# Nanobody variants against an inorganic triphosphatase

The site on the inorganic triphosphatase of *Acetivibrio thermocellus* posed a problem of mixed chemistry: its strands placed acidic and basic side chains close together, among aromatic residues. No experiments were used, so all structures and binding effects were computational predictions.

Target sequence: MGKEIEKKFIVSGDAYKSLAKGVLYRQGYIFFDKDKSVRVRVFNDKGYLTVKGTSTGISRLEYEYEIPVGEANEILEYLCEKPVIEKLRYKFQFEGFTWEVDEFLGENEGLVIAEIELPDENAVFKKPDWIGREVTGDPRYLNSNLVKNPYKNFKE

Starting nanobody: QVQLVESGGALVQPGGSLRLSCAASGFIFGLHRMRWYRQAPGKEREWVAGIDTEGGFTSYEDSVKGRFTISRDDARNTVYLQMNSLKPEDTAVYYCAKTQDYDPYDDLNYWGQGTQVTVSS

In silico complex, binder last:
């Protein structure tokens, strides 16, 4: 099947920091439910507005615009659900695949998640030693859910 | 709306080369990972190559590694697949795909219509 496969893992330690430069992402939702979302994101000194509808057996309606970063920051500050998601994202190549490590800040401080994008569910890949347990499919780690129930409230 | 239009497919002899293009519109191209897939007759669609947004990190399916090169031109909203040393087993319809931005509920790739590559003697 040609569908994109992502696997997610808890990360321990800070070894990922030597592999790439962390890029600050701030994102928030003006509105989010099962049918649609309105998201604002800031990274690399640029602001973006993304509006998505649901996939209901038809191609998803999606609209994406660059917006002035000053306005994006104001929207994040004043018009988005709180808390906004803040994280440092590290990207690097390891054993033929691209990894992303998100080091969460603020209300989600302490959470570090690695993701790998794979060609299919049966792809074989090697993991760095500091990659911990797999949390793929655990909805608590979705950005939208971390807004509603931050990591500091996890009972683990 | 997201649109992806593949082109460049042709009939070629074994050992030949082709360059596929995929023109993208309806989204901010530079923010999204892009991939090439292929589907041979009677087979499932399989991943061929991928390219990341930053730095252009690339990855390849083992059977094409060293022969195929994926690249992107963000100014032209285009992803390319340079295919060298083509073999009969590379015969397939080739599809360009936009992968989702990090949003786990969005598990659908956006696909083009595909372009036919045929490698035969």
């Amino acid at each position: 099947m040609g569908k994109e496969i992502e696997k997610k893992f808890i990360v321990s330690g800070d070894a990922y920091k030597s592999l790439a430069k962390g890029v600050l992402y701030r994102q928030g939702y003006i509105f989010f439910d099962k049918d649609k979302s309105v998201r604002v994101r800031v990274f690399n000194d640029k602001g973006y507005l993304t509006v998505k509808g649901t996939s209901t057996g038809i191609s998803r309606l999606e609209y994406e615009y660059e917006i002035p970063v000053g306005e994006a920051n104001e929207i994040l500050e004043y018009l988005c659900e709180k808390p906004v998601i803040e994280k440092l994202r590290y990207k690097f190549q390891f054993e033929g695949f691209t990894w992303e490590v998100d080091e969460f800040l603020g209300e989600n401080e302490g959470l570090v998640i690695a993701e790998i994008e794979l060609p299919d569910e049966n792809a074989v890949f090697k993991k760095p030693d500091w990659i911990g347990r797999e949390v793929t499919g655990d909805p608590r780690y979705l950005n939208s859910n971390l807004v509603k129930n931050p990591y500091k409230n996890f009972k683990e | 709306q997201v649109q992806l239009v593949e082109s460049g497919g042709a009939l070629v002899q074994p050992g030949g080369s082709l360059r596929l293009s995929c023109a993208a519109s309806g989204f901010i191209f530079g923010l999204h990972r892009m991939r090439w897939y292929r589907q041979a007759p009677g087979k499932e669609r399989e991943w061929v190559a991928g390219i990341d947004t930053e730095g252009g990190f690339t990855s390849y399916e083992d059977s094409v590694k060293g022969r195929f090169t994926i690249s992107r031109d963000d100014a032209r909203n285009t992803v390319y697949l340079q295919m060298n040393s083509l073999k009969p087993e590379d015969t397939a319809v080739y599809y360009c795909a936009k992968t989702q931005d990090y949003d786990p509920y969005d598990d659908l790739n956006y696909w083009g219509q595909g372009t036919q590559v045929t490698v035969s003697s």

Numbering ran sequentially along each chain. Each round mutated the reference, the best design so far, which was initially the starting nanobody.

## Round 1: I to Y at position 28, D to E at position 101

In CDR1, I28 lay against target Y48 and E64 through E66; in CDR3, D101 paired with target R39 and R41. According to the structural model, the mutations decreased binding, and both were dropped. No reliable pose emerged to explain why.

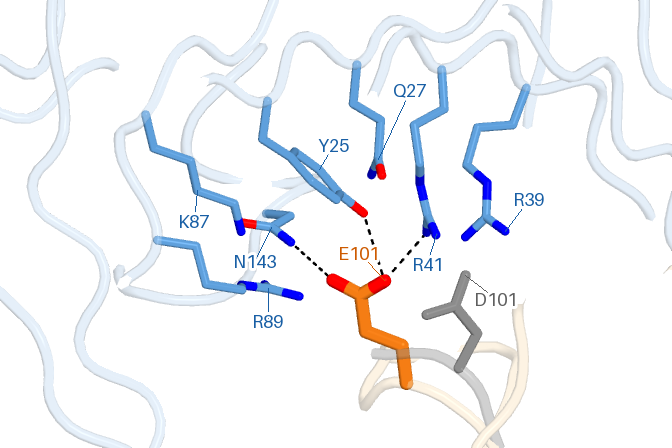
D (gray) to E (orange) at position 101, with target residues including R39 and R41 in blue. In every panel, a dashed line is a polar contact in that particular model; the text follows the consensus of the predictions, so the two can differ.

## Round 2: H to D at position 32, Y to G at position 102

H32 (CDR1) and Y102 (CDR3) hydrogen-bonded to target E64 and K8, respectively. The variant's predicted affinity trailed that of the reference, which stood. Its pose was uncertain, leaving repulsion between D32 and target E64 only a possibility.

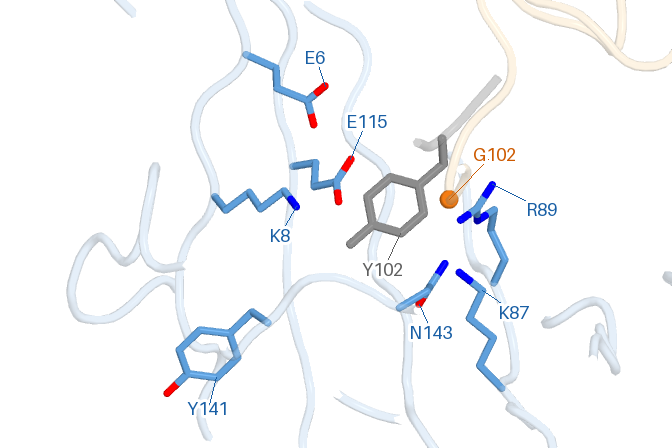
Y to G at position 102, with target E6 and K8.

## Round 3: S to Y at position 59

S59 in CDR2 had no lasting target contact. The sequence containing tyrosine was predicted to bind more loosely and was discarded. Y59 reached target F97 and T98, but the binder shifted, losing contacts with target F43, E6 and K91. Those losses may have outweighed the gains.

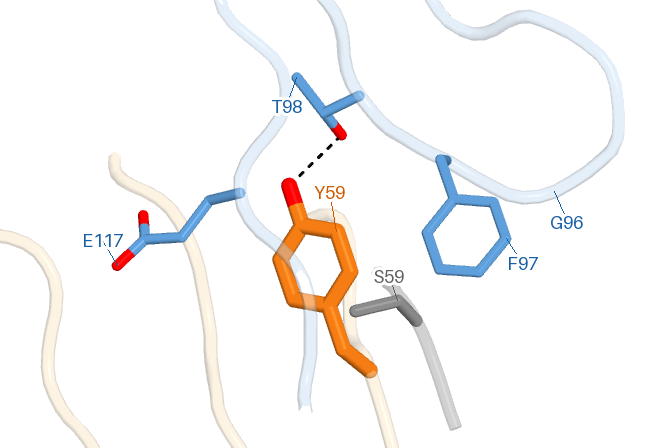
S to Y at position 59, with target F97 and T98.

## Round 4: R to K at position 33, E to I at position 54

R33 (CDR1) formed salt bridges with target E6 and E117, while E54 (CDR2) grazed target N44. As modelled, the mutations left the binder about as sticky as before, and neither was kept. In a shifted pose, K33 paired with target E100 and I54 met target F43, apparently an even trade.

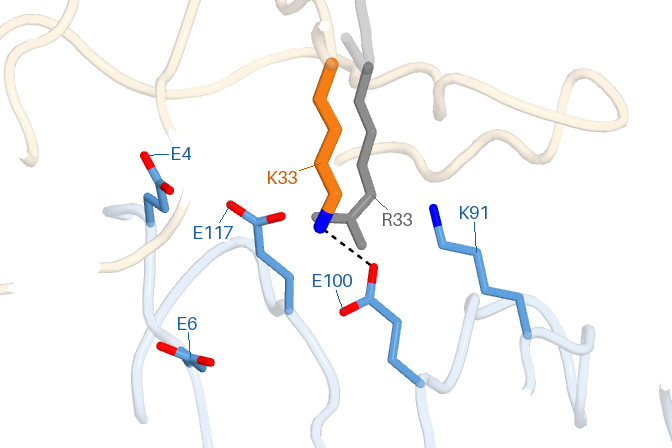
R to K at position 33, with target E6, E100 and E117.

## Round 5: H to R at position 32, Y to Q at position 102

H32 and Y102 still hydrogen-bonded to target E64 and K8. The mutations seemed to leave predicted affinity intact, and the reference stood. R32 paired with target E64, and Q102 hydrogen-bonded to target E6 and K8. However, R32 also approached target R39, whose like charge may have offset any benefit.

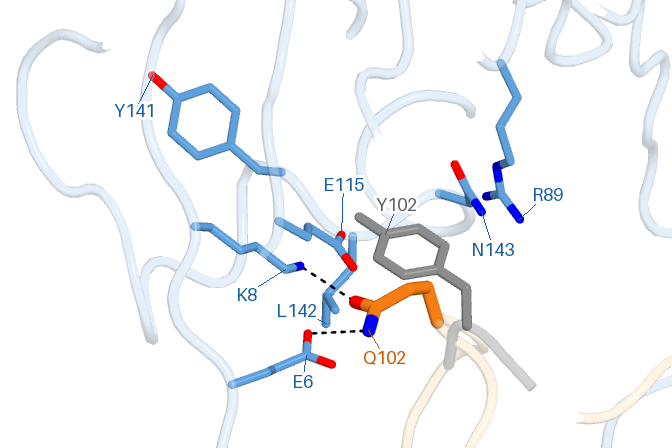
Y to Q at position 102, with target E6 and K8.

## Round 6: D to K at position 107

D107 in CDR3 had no consistent partner. According to the model, the mutation increased binding, and it entered the reference. K107 also lacked a partner, so contacts did not explain the gain. Longer-range attraction to the target's glutamates was one possibility.

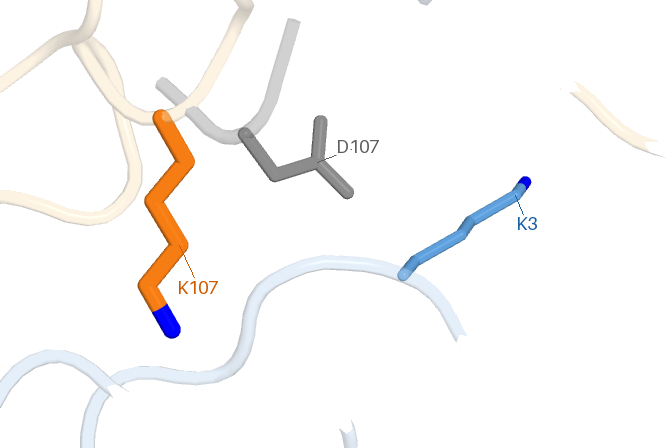
D to K at position 107, with target K3.

## Round 7: P to S at position 104

P104 in CDR3 rested on target L142. The computed affinity with serine exceeded that of the reference, and the mutation was retained. S104 only brushed that leucine, but the binder repositioned, linking T99, D101 and D103 to target E4, K52 and N143, respectively. Removing proline's backbone constraint may have let the loop settle.

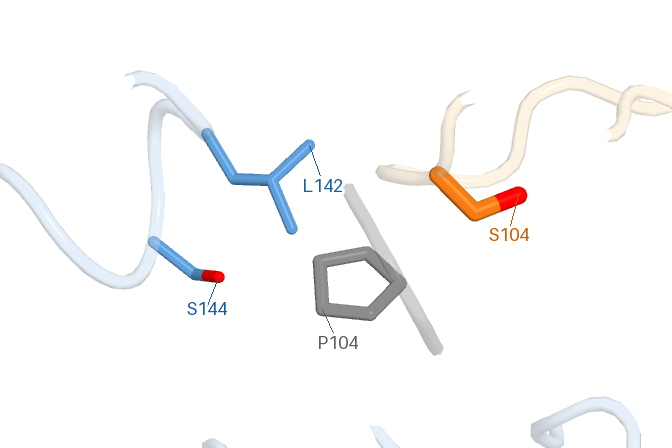
P to S at position 104, with target L142 and S144.

## Round 8: T to S at position 53, D to I at position 106

T53 (CDR2) hydrogen-bonded to target K91, and D106 (CDR3) paired with target K3. The sequence containing both mutations was predicted to bind more tightly and became the reference. S53 preserved its bond, I106 lay against target K3 and I5, and binder Y105 gained a backbone hydrogen bond to target E6. Isoleucine may have encouraged strand-like pairing, although neither mutation was tried alone.

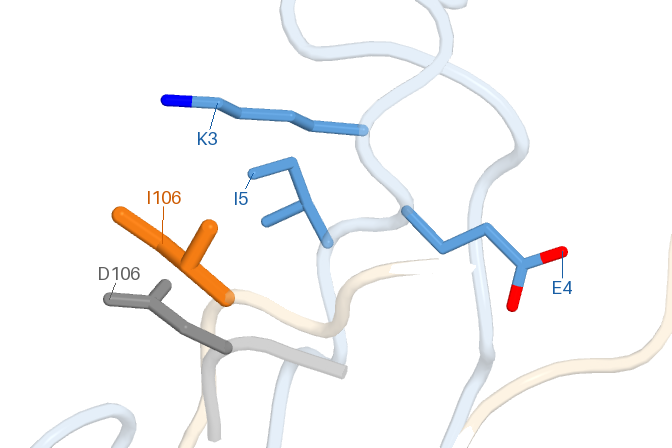
D to I at position 106, with target K3, E4 and I5.

## Round 9: R to K at position 33

R33 now lay against target E117 in a salt bridge. In the model, lysine rendered the binder about equally sticky and was not adopted. K33 paired with target E4 and E117, suggesting that either cation served, while some packing was lost elsewhere.

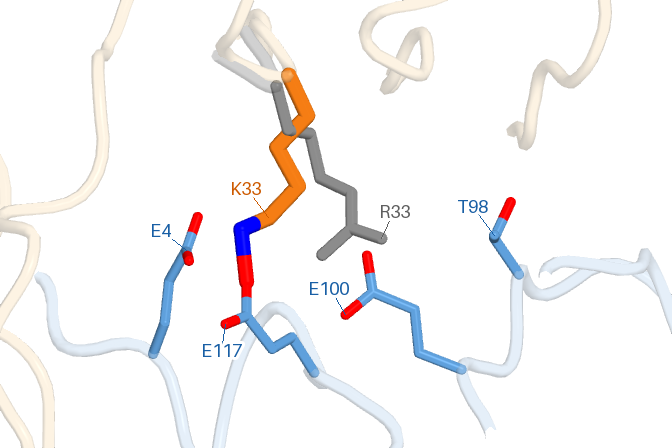
R to K at position 33, with target E4 and E117.

## Round 10: R to K at position 33, N to L at position 109

R33 paired with target E117, and N109 (CDR3) touched target E4 and the backbone of G2. The mutations seemed to enhance predicted affinity slightly, and both were kept. K33 scarcely reached its partner, whereas L109 lay along target G2, K3 and E4, with a backbone hydrogen bond to the glycine. Because lysine alone had been neutral, leucine's packing probably supplied the small gain.

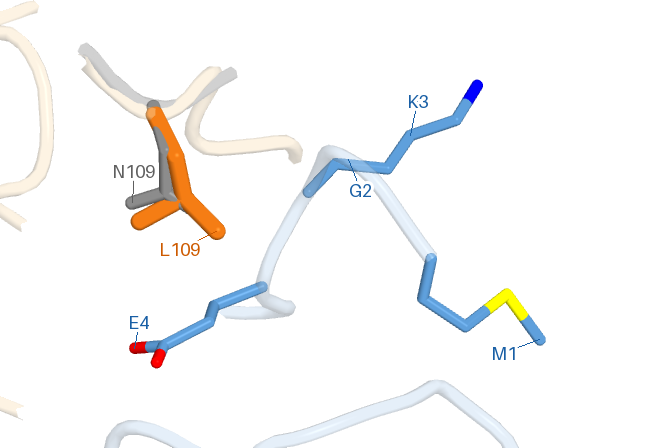
N to L at position 109, with target G2, K3 and E4.

## Round 11: L to W at position 31, F to Q at position 57

L31 (CDR1) contacted target F43 and Y48, while F57 (CDR2) covered target K91, F92, Q93 and T98. According to the model, the mutations greatly decreased binding, and both were rejected. W31 kept leucine's partners and added target K46, but Q57 reached only target Q93 and T98. Lost aromatic packing was a plausible cause, though tryptophan's bulk could have contributed.

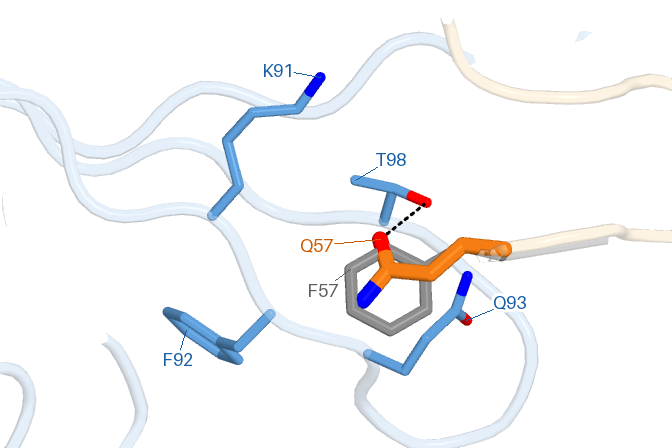
F to Q at position 57, with target K91, F92, Q93 and T98.

## Round 12: I to Y at position 106

I106 rested against target K3. The predicted affinity with tyrosine roughly equalled that of the reference, so isoleucine stayed. Y106 only skimmed target E4 and S55, suggesting that side-chain packing here mattered little.

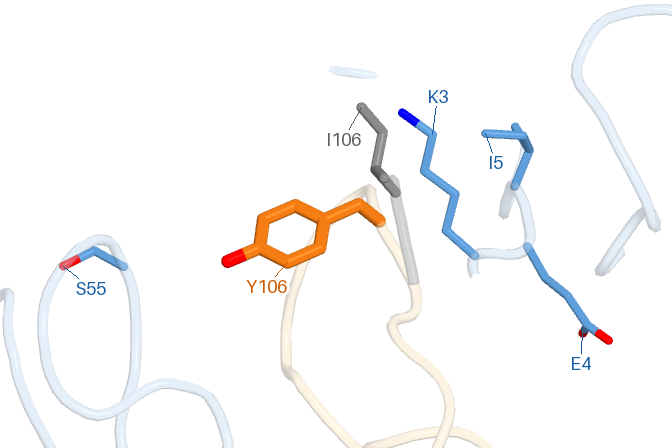
I to Y at position 106, with target K3, E4 and S55.

## Round 13: I to T at position 28, Y to D at position 105

I28 spanned target Y48 and E64 through E66, and Y105 (CDR3) lay on target T136 and G137. The mutated sequence was predicted to bind more loosely and was set aside. T28 lost target Y65 and E66, while D105 paired with target K8 but sat near target E6. Reduced packing, charge repulsion or both could have been responsible.

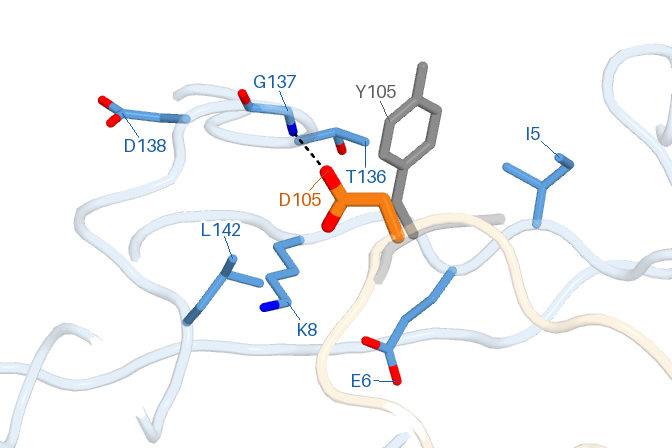
Y to D at position 105, with target E6, K8, T136 and G137.

## Round 14: Y to S at position 102

Y102 by now leaned on target R60. As modelled, serine rendered the binder stickier, and it was carried forward. S102 made no persistent contact, and none was gained elsewhere, so the contacts left this result unexplained.

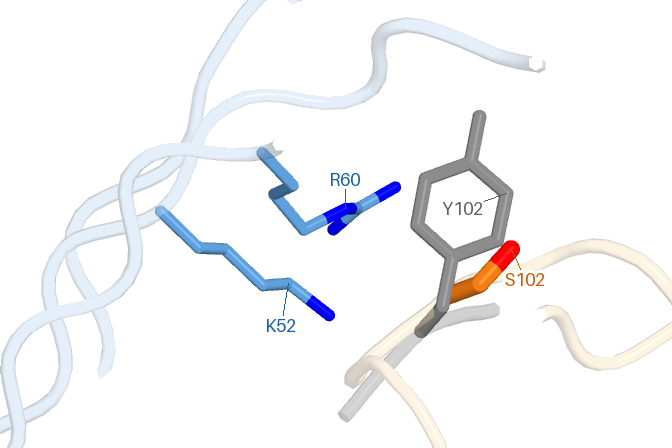
Y to S at position 102, with target K52 and R60.

## Round 15: F to N at position 57, K to N at position 107

F57 covered target K91 through Q93 and T98; K107 now paired with target E6 and bonded to the backbone of target E4. The mutations seemed to diminish predicted affinity sharply, and the reference stood. N57 touched only target Q93, while N107 kept the backbone bond but lost the salt bridge. The parallel with round 11 implicated the missing ring, without isolating it.

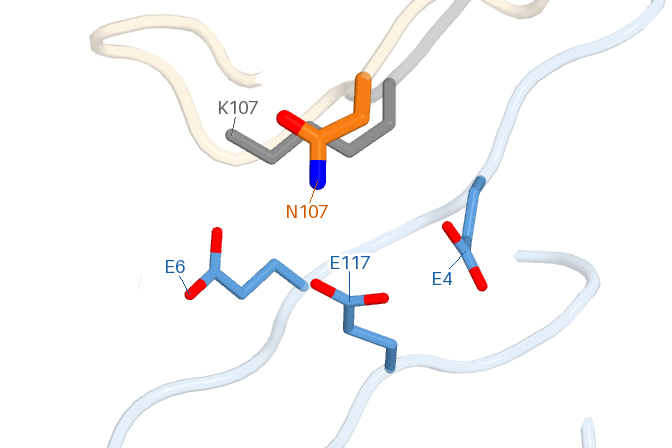
K to N at position 107, with target E4, E6 and E117.

## The resulting design

The best design came from round 14 and was predicted to bind far better than the start. It carried K33, S53, S102, S104, I106, K107 and L109.

Final sequence: QVQLVESGGALVQPGGSLRLSCAASGFIFGLHKMRWYRQAPGKEREWVAGIDSEGGFTSYEDSVKGRFTISRDDARNTVYLQMNSLKPEDTAVYYCAKTQDSDSYIKLLYWGQGTQVTVSS

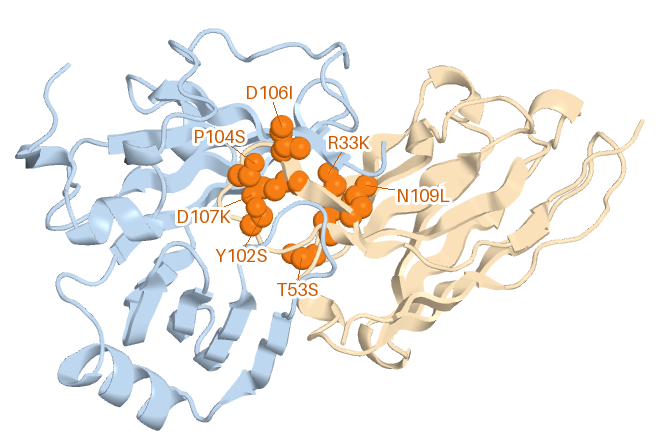
The final complex, with the target pale blue, the binder pale orange and side chains differing from the start as orange spheres.

## What the predictions favored

The favored binder placed nonpolar side chains on the target's strands: I28 and L31 around target Y48, and aromatic F57 across target K91 through Q93 and T98. Its charges met complementary partners, with R35, K98 and K107 facing target glutamates and D101 facing target R39 and K52.

In CDR3, the predictions favored small serines at 102 and 104, leucine at 109, and backbone pairing of positions 105 and 107 with target E6 and E4. Position 33 tolerated arginine or lysine, and 106 isoleucine or tyrosine.

The predictions disfavored tyrosine at 59 and, on the evidence of paired mutations only, replacing I28, placing aspartate at 32 or 105 near target glutamates, and above all exchanging F57 for a polar amide.